Scientist: An isoleucine on a loop, just after a proline, marks one end of the site on this target, an HTH hxlR-type domain-containing protein from Bacteroidota. The binder is a helical minibinder of 68 residues.

The target sequence is MATININGNIKEATCEQELSAIRDSLEILGGKWKLRIMRYLNNRKEGQNTFKKIQREIEGISAKMLSKELHDLEINLLVSRTVLDTRPITVKYAITEYGSSVLPVTESLVIWGLNHREKIKA

The starting binder is MDSPAVRELKRLAEEFARNPSLATAEAFEARLYELYKSGQITADDADRLFYIMEEEYADGWDKVAAQQ

Structure prediction before any mutation:
């Protein structure tokens, strides 16, 4: 059983709470691109990650998909969007402090995925 | 109602959509910089105008990416 913090109290989650938490997590973080975008931004915190730079460097993502994914991440407070006073003006995307809390989840997925690849290799 | 500055920038965004290239994207961005620095558009205006480029004219960015 996972544990949760409710008003400063640590307690065990019920089975129903665990299933609901997984559902909610997948609704927010699921899909082909969201976690890849978050790891991309985390690895480039010092860069000015503009829309066109992200599209160019994340292989295979369309601009329409990137726009949708960035918007979803922004409304869930995982990514910030900032108009930069540069010449010319640009818009920068960055992972937020809250968004950084997802990165351990992405590390677990990487480890599992690499092991799974080895498991089915034949 | 859109201000004259916002209307001008929307026309440049439409030109990007019609003729997608780094040059038309840069024309939009450069003019936006001028109008922002002179106070003719707000940061919220700039944000909204960039959303137009990213959402409404996403196909333009796909064509720019395909050029390189």
């Amino acid at each position: 059983m996972a544990t949760i913090n409710i008003n400063g109290n640590i307690k065990e989650a019920t089975c129903e709470q665990e299933l609901s938490a997984i559902r909610d997590s997948l609704e927010i973080l699921g899909g082909k691109w969201k976690l890849r975008i978050m790891r991309y931004l985390n690895n480039r915190k010092e860069g000015q990650n503009t829309f066109k730079k992200i599209q160019r460097e994340i292989e295979g993502i369309s601009a329409k998909m990137l726009s949708k994914e960035l918007h979803d991440l922004e409304i869930n407070l995982l990514v910030s969007r900032t108009v930069l006073d540069t010449r010319p003006i640009t818009v920068k995307y960055a992972i937020t402090e809250y968004g950084s809390s997802v990165l351990p989840v992405t590390e677990s997925l990487v480890i599992w995925g690499l092991n799974h690849r080895e498991k089915i290799k034949a | 109602m859109d201000s004259p500055a916002v209307r001008e920038l929307k026309r440049l965004a439409e030109e990007f959509a019609r003729n997608p290239s780094l040059a038309t994207a840069e024309a939009f961005e450069a003019r936006l910089y001028e109008l922002y620095k002179s106070g003719q558009i707000t940061a919220d205006d700039a944000d909204r105008l960039f959303y137009i480029m990213e959402e409404e004219y996403a196909d333009g960015w796909d064509k720019v990416a395909a050029q390189q």

How should I read the comparisons?

Colleague: Every gain, loss or tie is a computational estimate, and the structures too are computed rather than measured. Each design makes one replacement in the parent sequence, meaning the best so far, and only improvements carry forward.

Scientist: Does predicted binding rise after F50->I, in the binder's third helix?

Colleague: Yes, it rises, and I50 joins the parent sequence. Phenylalanine rests against the target's I89 and V91; isoleucine keeps both and adds T90, so its branched shape may fit this patch better. Elsewhere, binder Y51 switches its hydrogen bond from target E74 to H71, and binder D62 gains one to the target's K64 backbone.

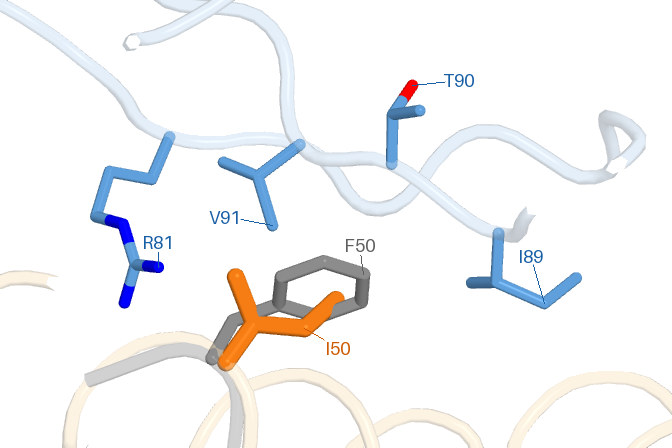
F50->I beside target R81, I89, T90 and V91, with the old side chain gray, the new one orange and target residues blue. Here and below, any dashes link polar atoms that lie close in one sampled model; some don't hold up in repeat predictions, and the text doesn't count them.

Scientist: Would D47->S, a turn earlier, help or hurt the interaction?

Colleague: It is predicted to hurt. Aspartate forms a salt bridge with target R81 and touches V83. Serine hydrogen-bonds to the arginine, but gives up the charge pairing and the valine contact, which together may explain the loss.

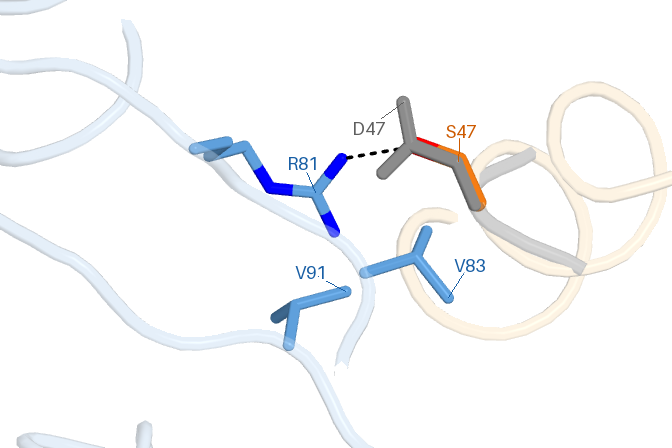
D47->S with target R81, V83 and V91.

Scientist: Does Y36->D, in the second helix, compromise binding relative to the parent sequence?

Colleague: Yes, predicted binding suffers badly. The tyrosine lies against I89, the target's loop isoleucine, and with aspartate the binder has no reliable placement. A short, charged group is probably a poor substitute for a ring covering a hydrophobic side chain.

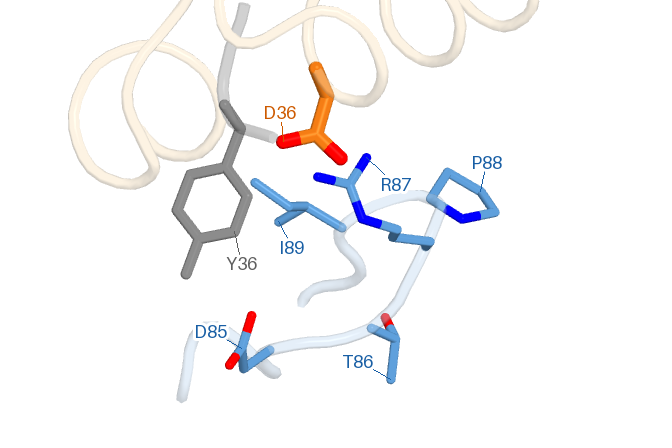
Y36->D with target D85, T86, R87, P88 and I89.

Scientist: Is there a rise in binding after D47->Q?

Colleague: No, it is expected to fall. Glutamine preserves the contact with target V83 but loses the salt bridge to R81, with no hydrogen bond in its place. Touching the valine alone seems insufficient.

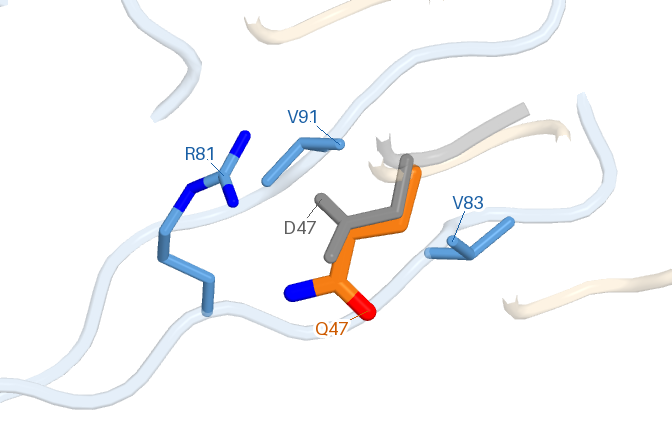
D47->Q with target R81, V83 and V91.

Scientist: Would K37->F, in the second helix, help or hurt?

Colleague: Hurt, according to the prediction. Lysine pairs with the target's acidic D85, while phenylalanine leans against D85 and I89. The added nonpolar contact apparently does not repay the lost salt bridge.

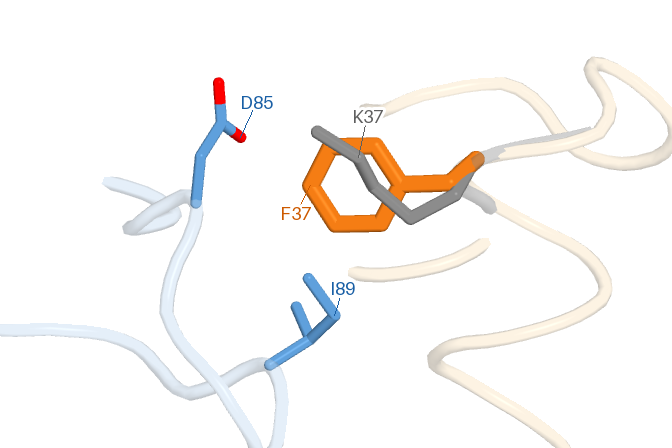
K37->F with target D85 and I89.

Scientist: Does D47->V compromise binding?

Colleague: Yes, the predicted loss is large. Where aspartate engages target R81 and V83, the valine design yields no trustworthy bound arrangement. Valine offers arginine no polar partner and is poorly suited to helices, and either could contribute.

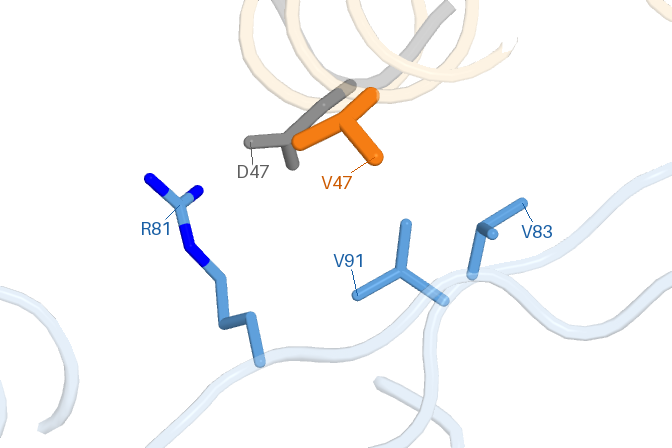
D47->V with target R81, V83 and V91.

Scientist: Does binding go up with E54->V, midway along the third helix?

Colleague: No, computed binding drops steeply. On the target, the glutamate touches F51, forms a salt bridge with R81, hydrogen-bonds to Y93 and has a backbone hydrogen bond with S67. With valine the complex is too uncertain to read, plausibly because a nonpolar side chain cannot sustain that network.

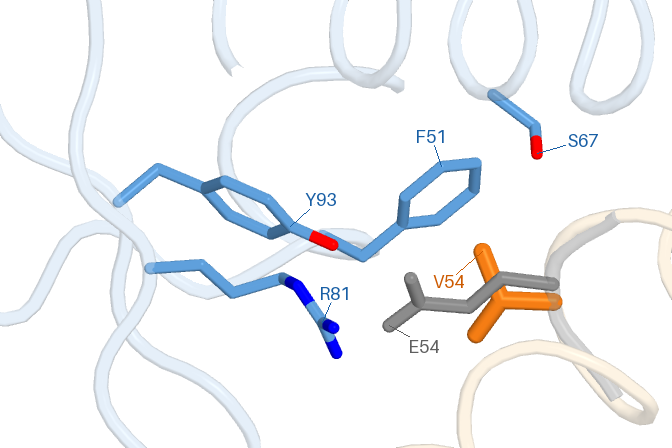
E54->V with target F51, S67, R81 and Y93.

Scientist: Is D62->F, farther along that helix, a help or a hindrance?

Colleague: A severe hindrance in the prediction. Aspartate sits against target S62 and A63, hydrogen-bonding to Q55 and the backbone of A63 and K64. The phenylalanine design finds no convincing position, which suggests that a bulky ring without hydrogen-bonding groups is unsuited to this polar spot.

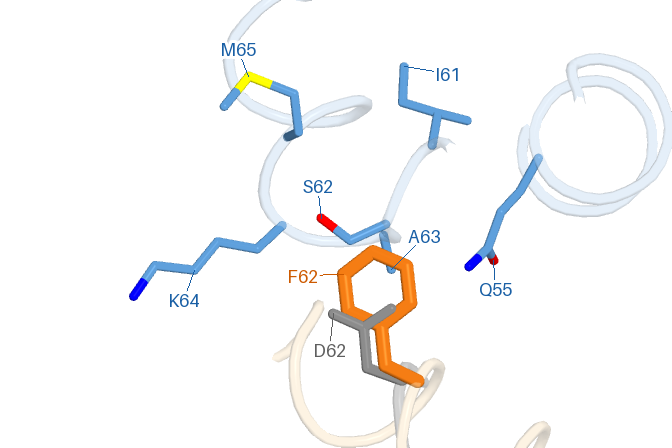
D62->F, laid onto the earlier design's pose, with target Q55, I61, S62, A63, K64 and M65.

Scientist: Does K37->S weaken binding relative to the parent sequence?

Colleague: Yes, it is modelled as weaker. The salt bridge to target D85 disappears, and serine makes no lasting contact of its own. Binder I50 also loses target T90. As with phenylalanine, the charge pair seems to be surrendered for too little in return.

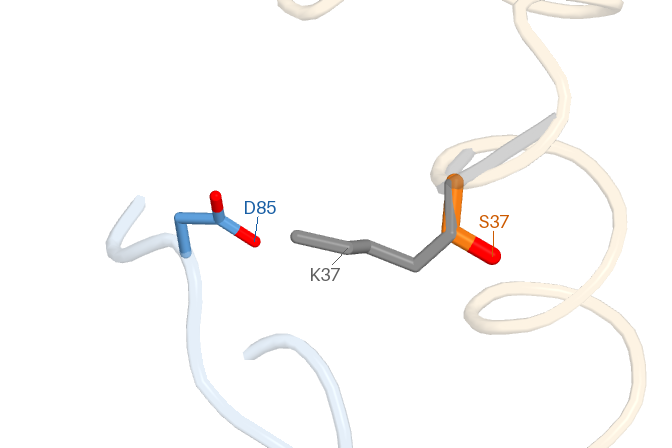
K37->S with target D85.

Scientist: Does binding rise after E54->D?

Colleague: No, predicted binding falls. Aspartate still touches target F51 but loses the links to S67, R81 and Y93. The binder's neighbouring E55 takes these over without making up the loss. Since the charge is unchanged, glutamate's extra reach is probably what matters.

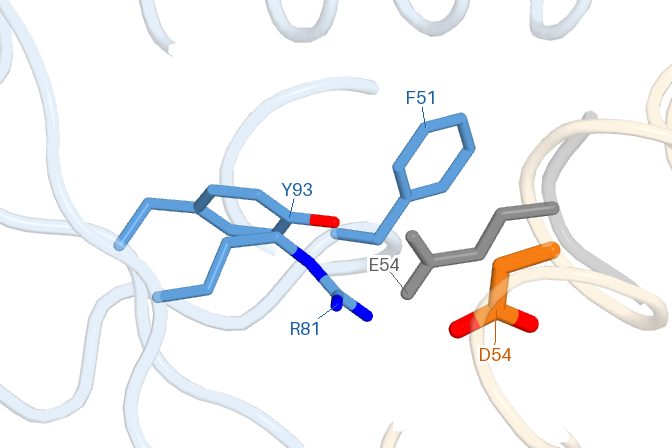
E54->D with target F51, R81 and Y93.

Scientist: Would E29->V, in the second helix, help or hurt the interaction?

Colleague: It is expected to hurt greatly. Glutamate makes a salt bridge with target K52 and rests against P88, whereas valine leaves the binder's position unresolved. That charge pair may help hold the second helix in place.

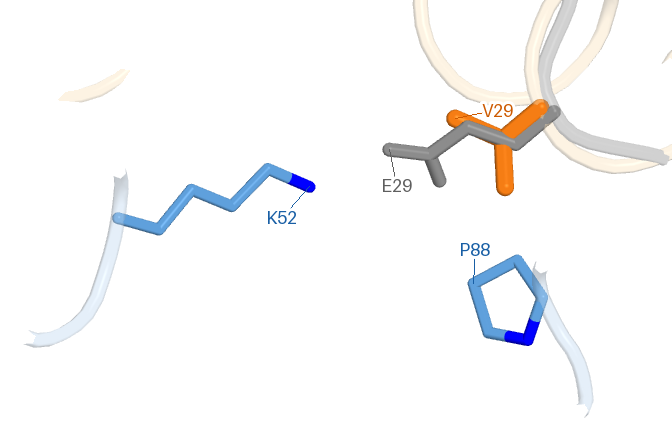
E29->V, laid onto the earlier design's pose, with target K52 and P88.

Scientist: Does A43->L, early in the third helix, compromise binding?

Colleague: No, it is a predicted improvement, and the parent sequence now carries L43 with I50. Alanine only grazes target V83, while leucine reaches V83, D85 and I89, probably filling space beside the loop. Binder Y36 also gains contact with target D85, and binder A46 with target I89. Some contacts go, including binder K37's salt bridge to target D85, so that pair appears dispensable in this setting.

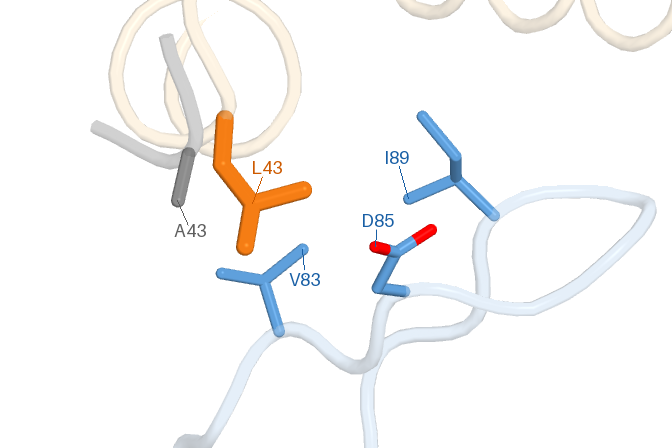
A43->L with target V83, D85 and I89.

Scientist: Does binding increase with Y33->D, in the second helix?

Colleague: No, it decreases in the prediction. Tyrosine lies along target T86 and R87, whereas aspartate touches P88 and hydrogen-bonds to the I89 backbone. Binder A46 also loses target I89. The ring's broad cover of the loop seems worth more than the new bond.

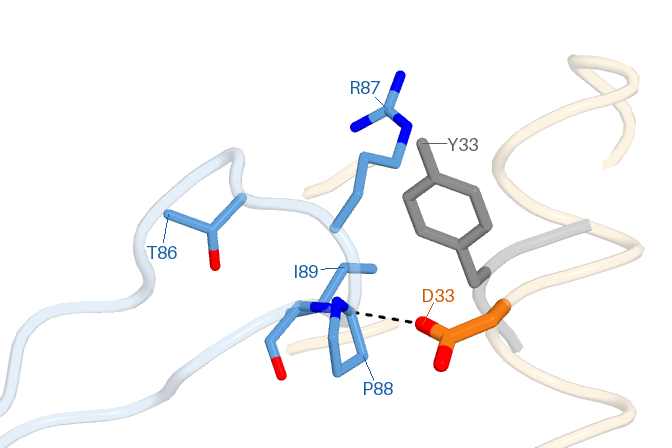
Y33->D with target T86, R87, P88 and I89.

Scientist: Would D47->S help or hurt in the present parent sequence?

Colleague: Neither, really: predicted binding is about the same, and D47 stays. Serine again trades the salt bridge to target R81 for a hydrogen bond, but now adds a backbone hydrogen bond with it and keeps the V83 contact. That may be why the same replacement costs less once the binder has L43.

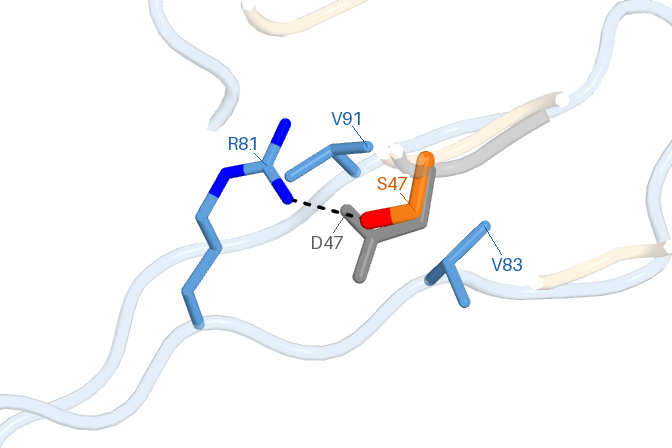
D47->S with target R81, V83 and V91.

Scientist: Does A58->W, in the third helix, compromise binding?

Colleague: Yes, it is predicted to. Both side chains touch target A63 and K64, so the contacts do not explain the decline. The much larger ring gains no new partner.

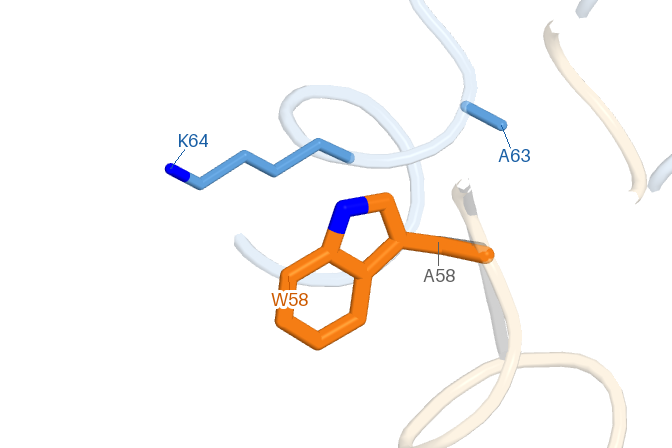
A58->W with target A63 and K64.

Scientist: Does binding rise after E55->H, a turn earlier?

Colleague: Yes, computed binding rises, and H55 enters the parent sequence. Glutamate scarcely reaches target S67, while histidine settles against it and hydrogen-bonds to its side chain and backbone. Histidine can both donate and accept hydrogen bonds, which may suit that serine. Meanwhile binder W61 gains contact with target F51, and binder A58 loses target K64.

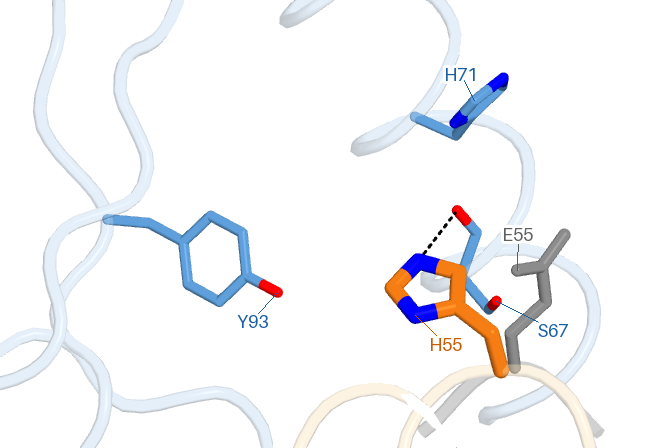
E55->H with target S67, H71 and Y93.

Scientist: Would D62->S help or hurt?

Colleague: Hurt, as modelled. Serine retains the hydrogen bonds to the target's A63 and K64 backbone, but loses the bond to Q55 and the close fit against S62 and A63. A small polar group seems to do only part of aspartate's job.

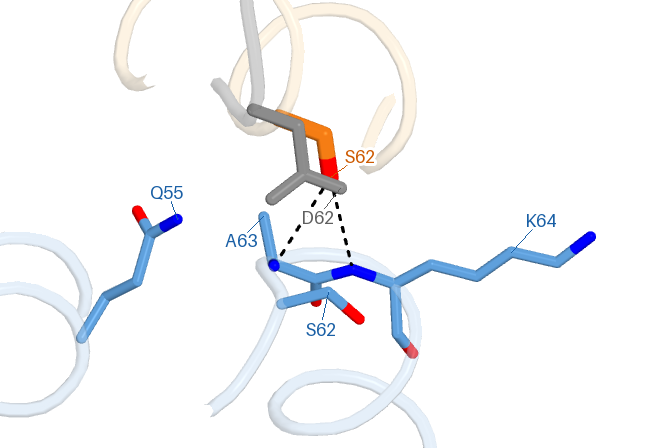
D62->S with target Q55, S62, A63 and K64.

Scientist: Does H55->L compromise binding relative to the parent sequence?

Colleague: Yes, expected binding is weaker. Leucine touches target S67 and H71 but loses histidine's hydrogen bonds, and binder W61 parts from target F51. Gains elsewhere, such as binder L32 meeting target I89, do not compensate, which suggests that polar contact matters here.

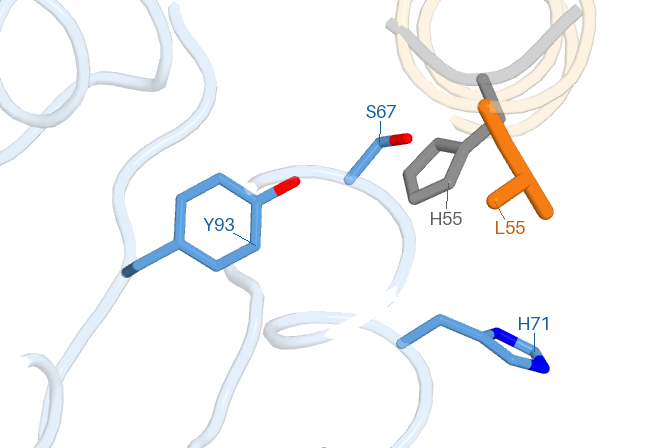
H55->L with target S67, H71 and Y93.

Scientist: Does binding rise after H55->D?

Colleague: No, predicted binding stays roughly flat, and H55 remains. Aspartate keeps a hydrogen bond to target S67, though it loses the backbone bond and the snug fit. Histidine and aspartate both bond to this serine, while leucine and the glutamate that histidine replaces do not, so that bond may be the useful feature.

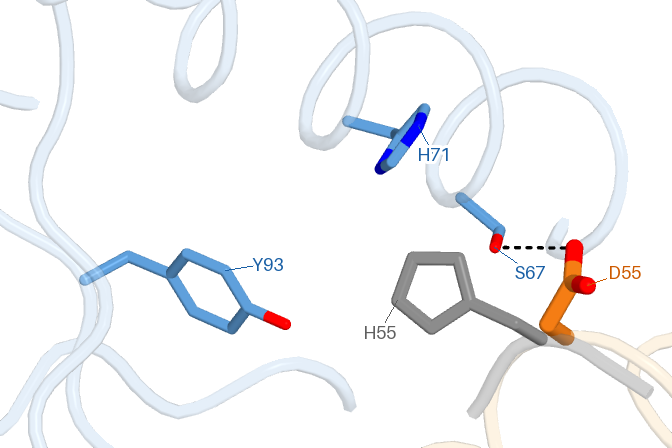
H55->D with target S67, H71 and Y93.

Scientist: Which design ranks best overall?

Colleague: The one combining F50->I, A43->L and E55->H. Its predicted binding is far better than that of the start, and its interface is modelled with confidence.

Its sequence is MDSPAVRELKRLAEEFARNPSLATAEAFEARLYELYKSGQITLDDADRLIYIMEHEYADGWDKVAAQQ

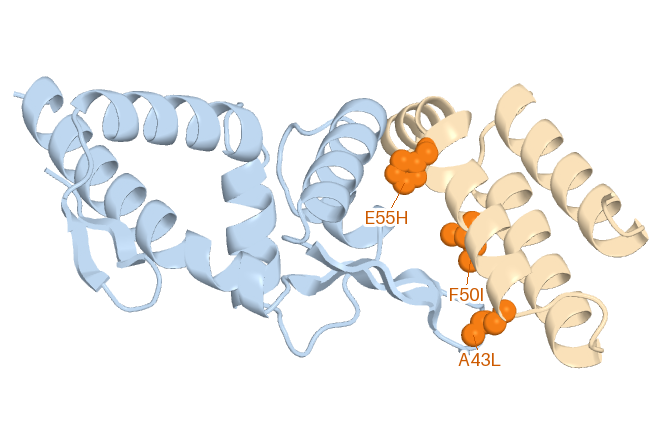
The whole final complex, with the target pale blue, the binder pale orange and the changed side chains L43, I50 and H55 as orange spheres.

Scientist: What does this target want from a binder?

Colleague: The predictions favor nonpolar cover over the target's V83, I89 and V91, supplied by binder L43 and I50, with the rings of binder Y33 and Y36 along the target's loop.

Around that patch, they favor well-placed acids: binder E29 for target K52, the long binder E54 for target R81 and Y93, and the compact binder D62 for target Q55 and the backbone of A63 and K64. Binder position 47 does best with a polar link to target R81 plus contact with V83, which aspartate supplies and serine matches only alongside binder L43. Binder position 55 suits a hydrogen-bonding partner for target S67, either histidine or aspartate.

They argue most strongly against valine at binder positions 29, 47 or 54, phenylalanine at 62 and aspartate at 36. They also disfavor shortening the side chain at 54 or 62, aspartate at 33, glutamine at 47, leucine at 55 and tryptophan at 58, as well as replacing binder K37 while it still pairs with target D85.